# Side-chain replacements in a minibinder against a putative response regulator

The target was a putative two-component response regulator from the Rhizobium/Agrobacterium group.

Target sequence: MQPQPQLLVVEDDGLIRLDLVDMVSDLGCFAYEASTADQAVKLLEDKNSITAILTDIDMPGAINGLGLANVAHRRWPHIKVVVISGRYNPAEGILPPGAIFLTKPVSQNSVEKALSDIGLFL

Starting binder sequence: MTRKEKIIDRFIDHVEDFDEERRSGEYSPERLAELAKLIEKDEDYLRQVFGDETLARVVARIERRRRAQ

Backbone model:
């Protein structure tokens, strides 16, 4: 049996972050929280148990959610990333191997599918 | 409590916090602008997740509470 999946949810808006945490918790996951990419990186450095990141693409700061996905791929290649985006055409930015976009609006079903697609549940 | 109810309750809390900070008279224009952007992001999220009709009902509920204060 796999242990409970541990995710990192990255979102600068507290209402949206709470909603995302609730959704992944209802799916049986444990969620760490960060409001910036910098906070996310510090959590990844500190917590060896994180296996996936669910991040919004739009965050203030030096790097956005796409930048975070690429940093994570370089430093922790075993961690898989779901990047939430409101754009129809992700023409810029290349996702690292194994990462996927999740198009807004998010639902429990769409989050579950995205996490399944990156292999979190099996 | 349902996901919809939780999100709506949290949104109303954010609006009430914004209203309280504005009424307190202890604000900077930058602070109020930041809070206004957060409220706009919240509204966009409610609209995207639950639709225009739900957002309109929630906004109307907030305006009724403002008039009652």
């Amino acid at each position: 049996m796999q242990p409970q999946p541990q995710l990192l949810v990255v979102e600068d808006d507290g209402l949206i972050r709470l909603d995302l945490v609730d959704m992944v918790s209802d799916l049986g996951c444990f969620a760490y929280e960060a409001s910036t990419a910098d906070q996310a990186v510090k959590l990844l450095e500190d917590k060896n148990s994180i296996t996936a990141i669910l991040t919004d693409i739009d965050m203030p700061g030096a790097i956005n959610g796409l930048g975070l996905a690429n940093v994570a791929h370089r430093r922790w290649p075993h961690i898989k990333v779901v990047v939430i985006s409101g754009r129809y055409n992700p023409a810029e930015g290349i996702l690292p191997p194994g990462a996927i976009f999740l198009t807004k609006p998010v639902s429990q079903n769409s989050v579950e599918k995205a996490l399944s697609d990156i292999g979190l549940f099996l | 409590m349902t996901r919809k109810e939780k999100i709506i309750d949290r949104f109303i809390d954010h609006v009430e916090d914004f209203d309280e900070e504005r009424r307190s008279g202890e604000y900077s224009p930058e602070r109020l602008a930041e809070l206004a952007k957060l409220i706009e992001k919240d509204e966009d999220y409610l609209r995207q997740v639950f639709g225009d009709e739900t957002l309109a009902r929630v906004v109307a509920r907030i305006e009724r509470r403002r008039r009652a204060q």

All structures and outcomes were computational predictions, not laboratory measurements.

## Candidate 1

With Phe11→Ile and Asp42→Glu, the binder was predicted to fall far behind the reference, the best design so far and initially the starting sequence. Binder Phe11, in helix 1, had grazed target Leu15, while Asp42, in helix 2, had rested against that leucine near the like-charged target Asp13. Glutamate preserved the charge on a longer side chain, but no reliable complex emerged to show which replacement was responsible.

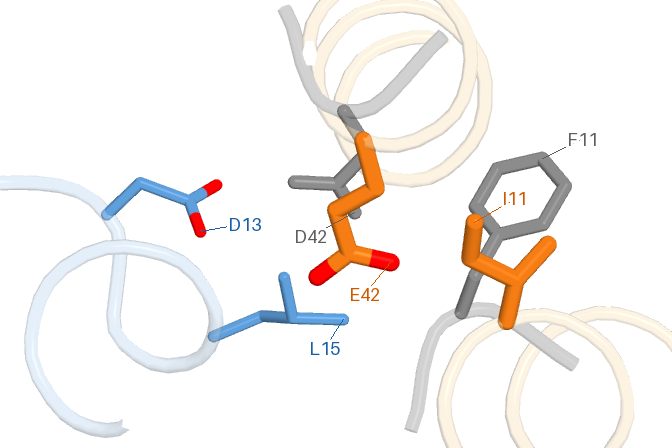
Asp42→Glu and Phe11→Ile near target Asp13 and Leu15, with old side chains gray, new ones orange and target residues blue. Dashes in these pictures mark polar contacts in a single prediction; the text goes by what most predictions agree on, which may be fewer bonds.

## Candidate 2

Lys37→Ala with Lys41→Ile, set against the reference, left a large advantage in predicted binding to the reference. In binder helix 2, Lys37 had no stable contact, whereas Lys41 had formed salt bridges with target Glu11, Asp12 and Asp56. Isoleucine cannot pair with these acids, but the candidate could not be placed confidently, and neither replacement was isolated.

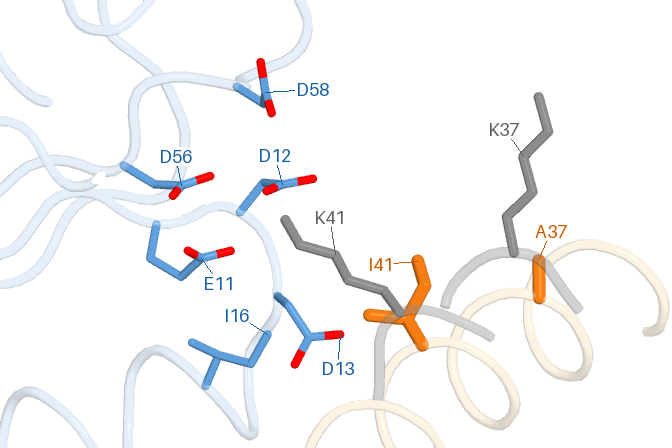
Lys41→Ile and Lys37→Ala, with target Glu11, Asp12, Asp13 and Asp56.

## Candidate 3

For Arg3→Gln with Val49→Tyr, predicted affinity weakened sharply. Binder Arg3, early in helix 1, had made a salt bridge to target Asp19, a hydrogen bond to the backbone of target Val106 and a packing contact with target Met23. Binder Val49, in helix 2, had only brushed target Val106. Lost charge or added bulk could explain why no dependable binding mode remained.

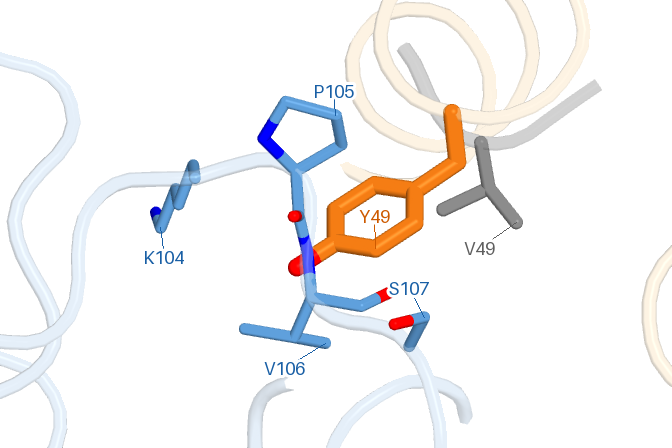
Val49→Tyr laid onto the reference pose, with target Lys104, Pro105, Val106 and Ser107.

## Candidate 4

Here Lys41→Ile and Val49→Leu greatly lowered predicted binding. The binder again lost the lysine facing the target's acidic cluster, this time while enlarging a peripheral side chain near target Val106. Its position became uncertain, and the two effects could not be separated.

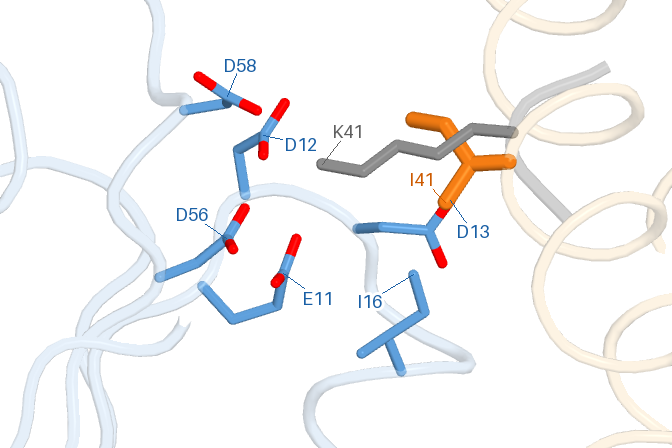
Lys41→Ile laid onto the reference pose, with target Glu11, Asp12 and Asp56.

## Candidate 5

A binder carrying Phe11→Asn and Tyr45→His was expected to finish far behind the reference. Tyr45, in binder helix 2, had lain across target Leu15, Ile16 and Asp19 and hydrogen-bonded to that aspartate. Both new side chains were smaller and more polar, probably a poor match for this nonpolar patch, and no credible complex was obtained.

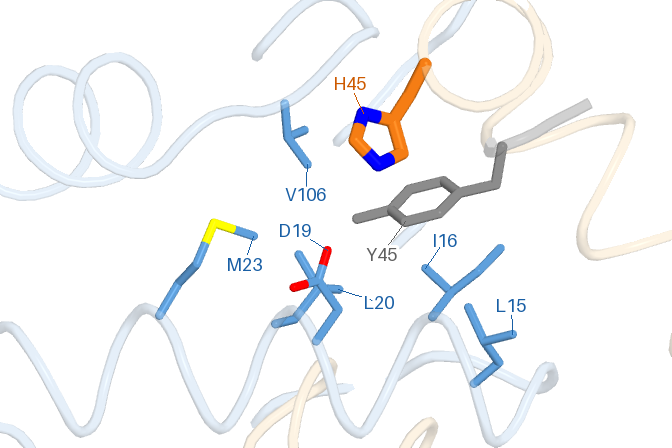
Tyr45→His laid onto the reference pose, with target Leu15, Ile16 and Asp19.

## Candidate 6

Comparing Arg3→Glu plus Ile7→Tyr with the reference, modelled binding strongly favored the reference. Glutamate at binder position 3 would be expected to repel target Asp19, the arginine's former partner. Tyrosine may also have crowded the space where Ile7, in binder helix 1, had met target Leu15 and Asp19. The candidate had no settled orientation in which to check either idea.

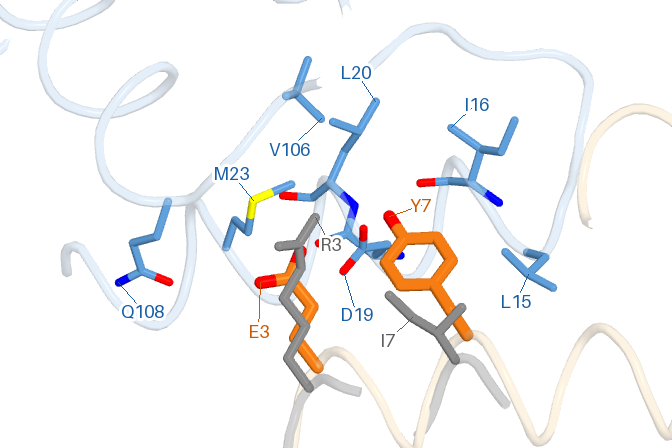
Arg3→Glu and Ile7→Tyr laid onto the reference pose, with target Leu15, Asp19, Met23 and Val106.

## Candidate 7

For Leu38→Ser with Lys41→Ile, predicted affinity improved, and this candidate became the reference. Ser38, in binder helix 2, touched target Asp13 only lightly, as leucine had. Ile41 still packed against that aspartate but gave up the lysine's salt bridges and its contact with target Ile16, while binder His14 lost contact with target Leu15.

These losses did not explain the gain. Since Ile41 had appeared in two poor candidates, its effect probably depended on the accompanying replacement.

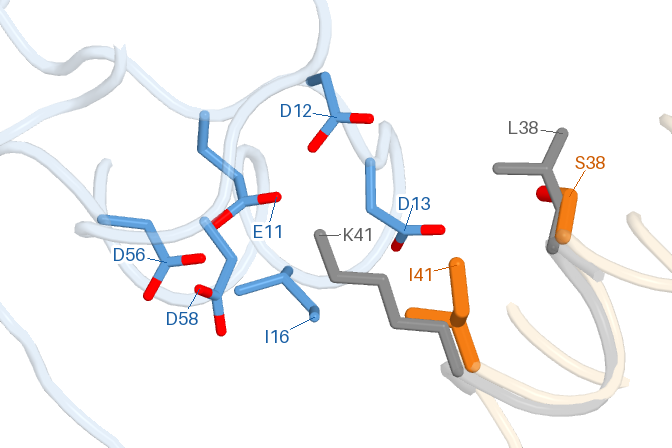
Lys41→Ile and Leu38→Ser, with target Glu11, Asp12, Asp13, Ile16 and Asp56.

## Candidate 8

Here Arg3→Met and Gln48→Phe lowered computed binding steeply, leaving no well-defined complex. Gln48, in binder helix 2, had only skimmed target loop residues Lys104 and Pro105. Methionine kept a long side chain at binder position 3 but could supply neither arginine's salt bridge nor its hydrogen bond. That loss fitted all three Arg3 replacements, although none was made alone.

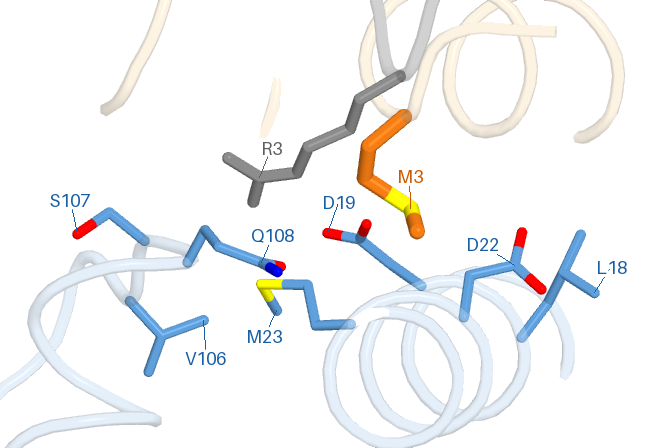
Arg3→Met laid onto the reference pose, with target Asp19, Met23 and Val106.

## Candidate 9

With Ile7→Leu and Pro29→Glu, the binder was predicted to come out ahead of the reference, and both replacements were carried forward. Leu7 retained the packing against target Leu15 and Asp19, Glu29 in helix 2 made no stable contact, and binder Arg3 no longer packed against target Met23. The contacts offered no clear cause, though both new residues generally suit helices better than those they replaced.

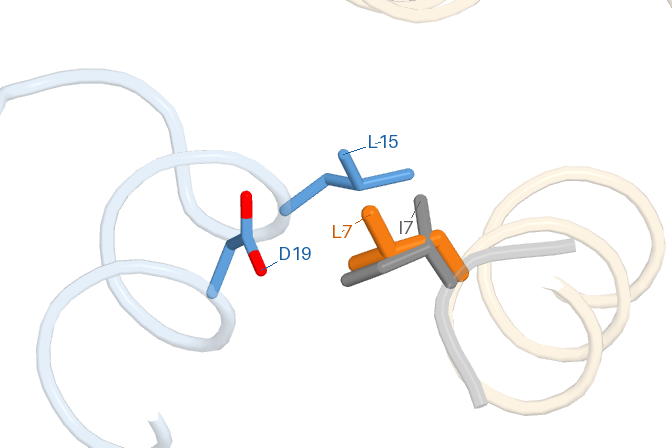
Ile7→Leu, with target Leu15 and Asp19.

## Candidate 10

Lys37→Ala with Asp42→Ser, weighed against the reference, left the advantage in predicted binding with the reference. Binder Ser42 exchanged a like-charge approach to target Asp13 for a hydrogen bond and stayed against target Leu15, where binder Phe11 now also packed. Position 37 had no lasting contact before or after. These apparently favorable changes did not account for the decline.

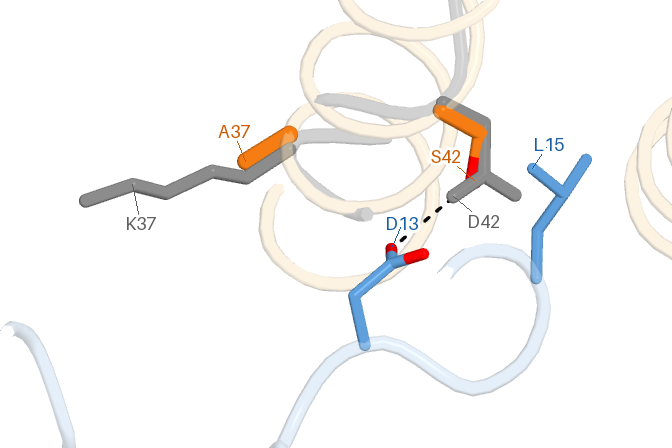
Asp42→Ser and Lys37→Ala, with target Asp13 and Leu15.

## Candidate 11

For Glu30→Lys with Asp42→Ser, predicted affinity weakened. Binder Ser42 again hydrogen-bonded to target Asp13, while position 30, in helix 2, had no steady partner on the target with either charge. The new hydrogen bond was thus no guarantee of improvement, and the loss remained unexplained.

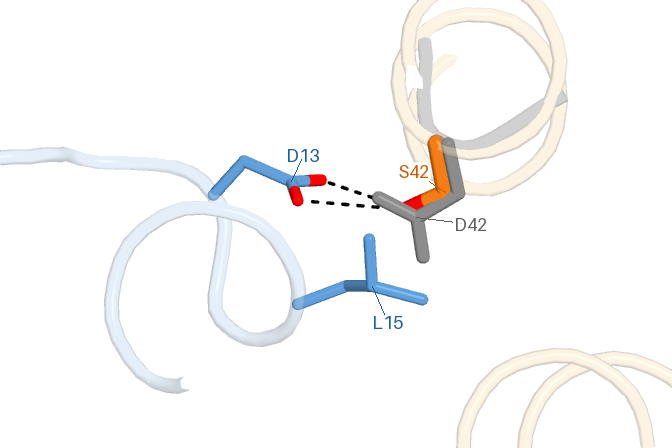
Asp42→Ser, with target Asp13 and Leu15.

## Candidate 12

Here Phe11→Leu and Glu30→Lys kept modelled binding about steady, and the reference was retained. Binder Leu11 grazed target Leu15 as phenylalanine had, and Lys30 formed no persistent contact. An aromatic ring at position 11 appeared dispensable in this setting.

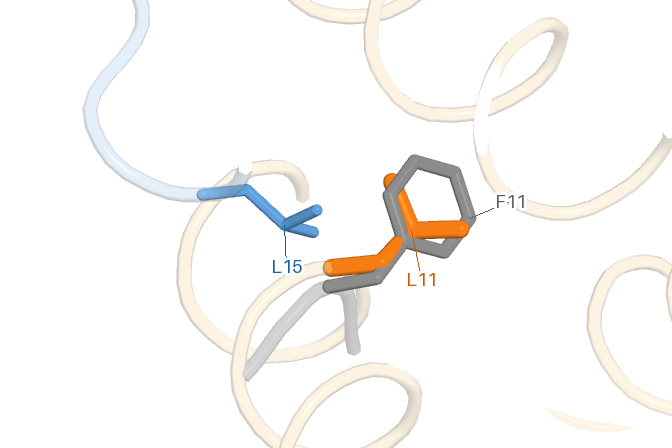
Phe11→Leu, with target Leu15.

## Candidate 13

A binder with Asp42→His and Tyr45→His was expected to trail the reference by a wide margin. Both original residues had packed against target Leu15, and the tyrosine had also engaged target Ile16 and Asp19. No trustworthy arrangement was found, as in the earlier His45 candidate, suggesting that the shorter ring could not reproduce tyrosine's contacts. His42 may also have contributed.

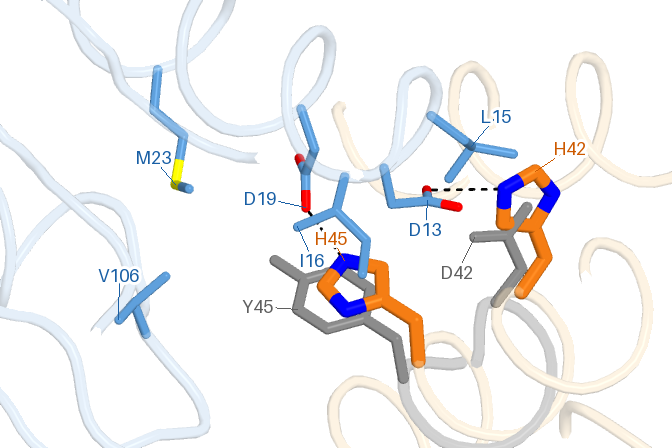
Tyr45→His and Asp42→His, with target Asp13, Leu15, Ile16 and Asp19.

## Candidate 14

Between Phe11→Tyr plus Tyr45→Gln and the reference, predicted binding heavily favored the reference. The binder gained a hydroxyl near target Leu15, lost the ring at position 45 and could no longer be positioned reliably. Because glutamine can still form hydrogen bonds, the result suggested that tyrosine's shape and packing mattered, although the replacement was not isolated.

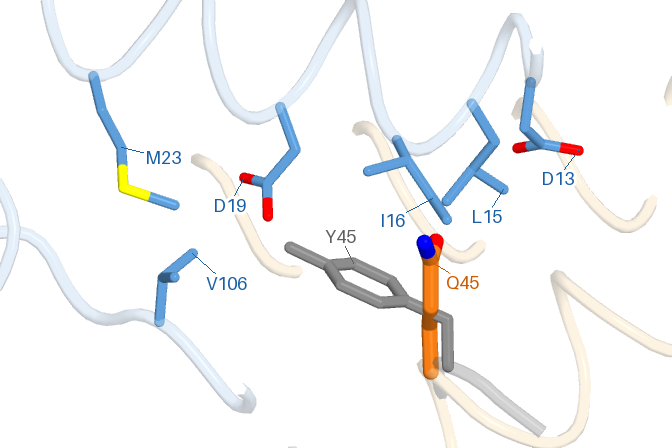
Tyr45→Gln laid onto the reference pose, with target Leu15, Ile16 and Asp19.

## Candidate 15

For Ile41→Lys with Asp44→Glu, predicted affinity stayed essentially as it was, and neither replacement was kept. Binder Lys41 recovered its salt bridges to target Glu11, Asp12 and Asp56 and added a hydrogen bond to the backbone of target Asp58. Position 44, in helix 2, had no stable contact in either form. The cost of removing water from these charged groups may have offset their attraction.

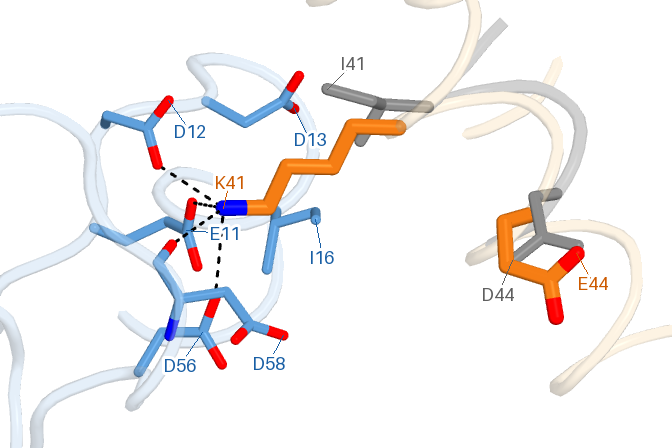
Ile41→Lys and Asp44→Glu, with target Glu11, Asp12, Asp56 and Asp58.

## Candidate 16

Here His14→Asp and Asp42→Ser raised predicted binding, giving a new reference. Binder Ser42 hydrogen-bonded to target Asp13, and binder Phe11 settled against target Leu15. Because both contacts had also appeared in a weaker candidate, the gain probably involved Asp14 or the combination. Position 14, in helix 1, made no steady contact before or after, so the mechanism was unclear.

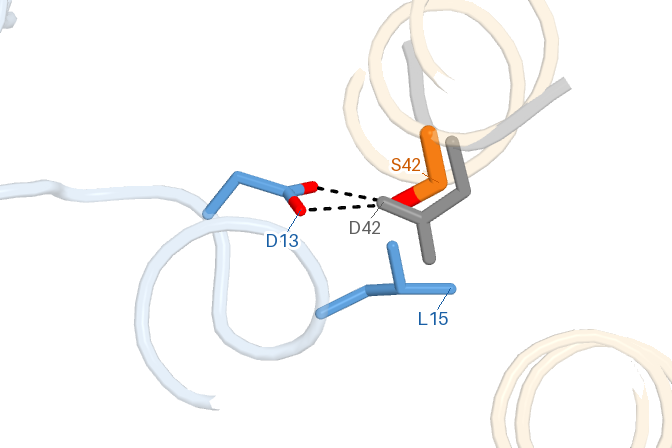
Asp42→Ser, with target Asp13 and Leu15.

## Candidate 17

With Glu16→Arg and Glu21→Lys, the binder was predicted to surpass the reference, and both replacements were kept. Neither of these helix 1 positions contacted the target consistently, before or after. Exchanging two acids for two bases may have improved long-range attraction to the acidic site or altered interactions within the binder.

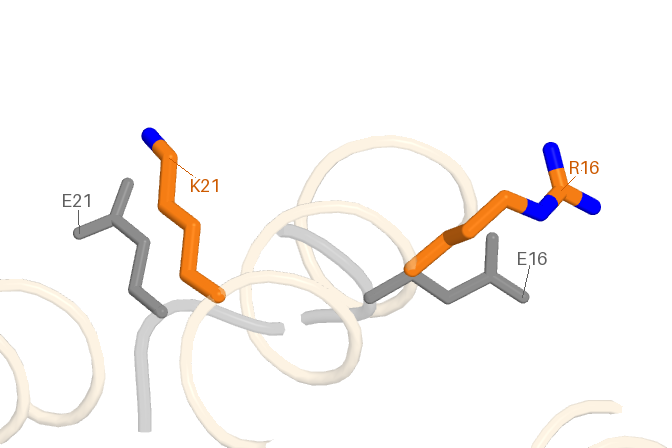
Glu16→Arg and Glu21→Lys, with no target residue close enough to be drawn.

## Final design and target preferences

Candidate 17 was the best overall, with predicted binding far better than that of the starting design. It carried Ile7→Leu, His14→Asp, Glu16→Arg, Glu21→Lys, Pro29→Glu, Leu38→Ser, Lys41→Ile and Asp42→Ser, and its interface was modelled with confidence.

Final binder sequence: MTRKEKLIDRFIDDVRDFDEKRRSGEYSEERLAELAKSIEISEDYLRQVFGDETLARVVARIERRRRAQ

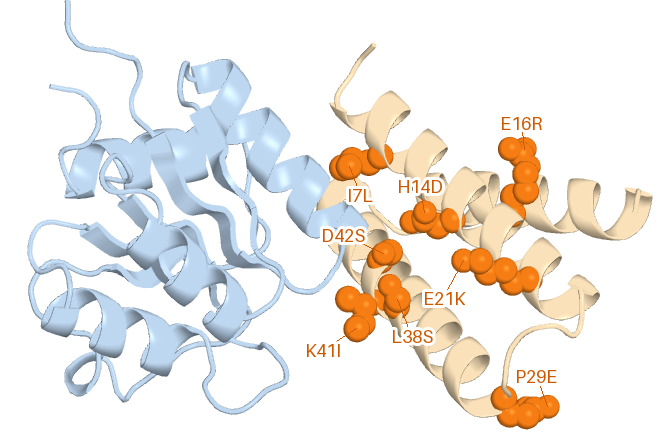
The final complex, with the target pale blue, the binder pale orange and side chains that differ from the start as orange spheres.

The predictions favored nonpolar packing around target Leu15, supplied by binder Leu7, Phe11, Tyr45, Leu46 and the long side chain of Arg10. Polar partners met the neighboring acids: binder Arg3 and Tyr45 engaged target Asp19, binder Lys6 paired with target Asp22, and binder Ser38 and Ser42 hydrogen-bonded to target Asp13. Ser42 and Ile41 were favored only in certain combinations, and salt bridges from position 41 appeared optional with Ser38 present. Basic residues at positions 16 and 21 were favored as a pair.

The clearest things to avoid were losing the positive charge at binder position 3 and losing the tyrosine at position 45. Although always accompanied by another replacement, each such change came with a large predicted loss of binding.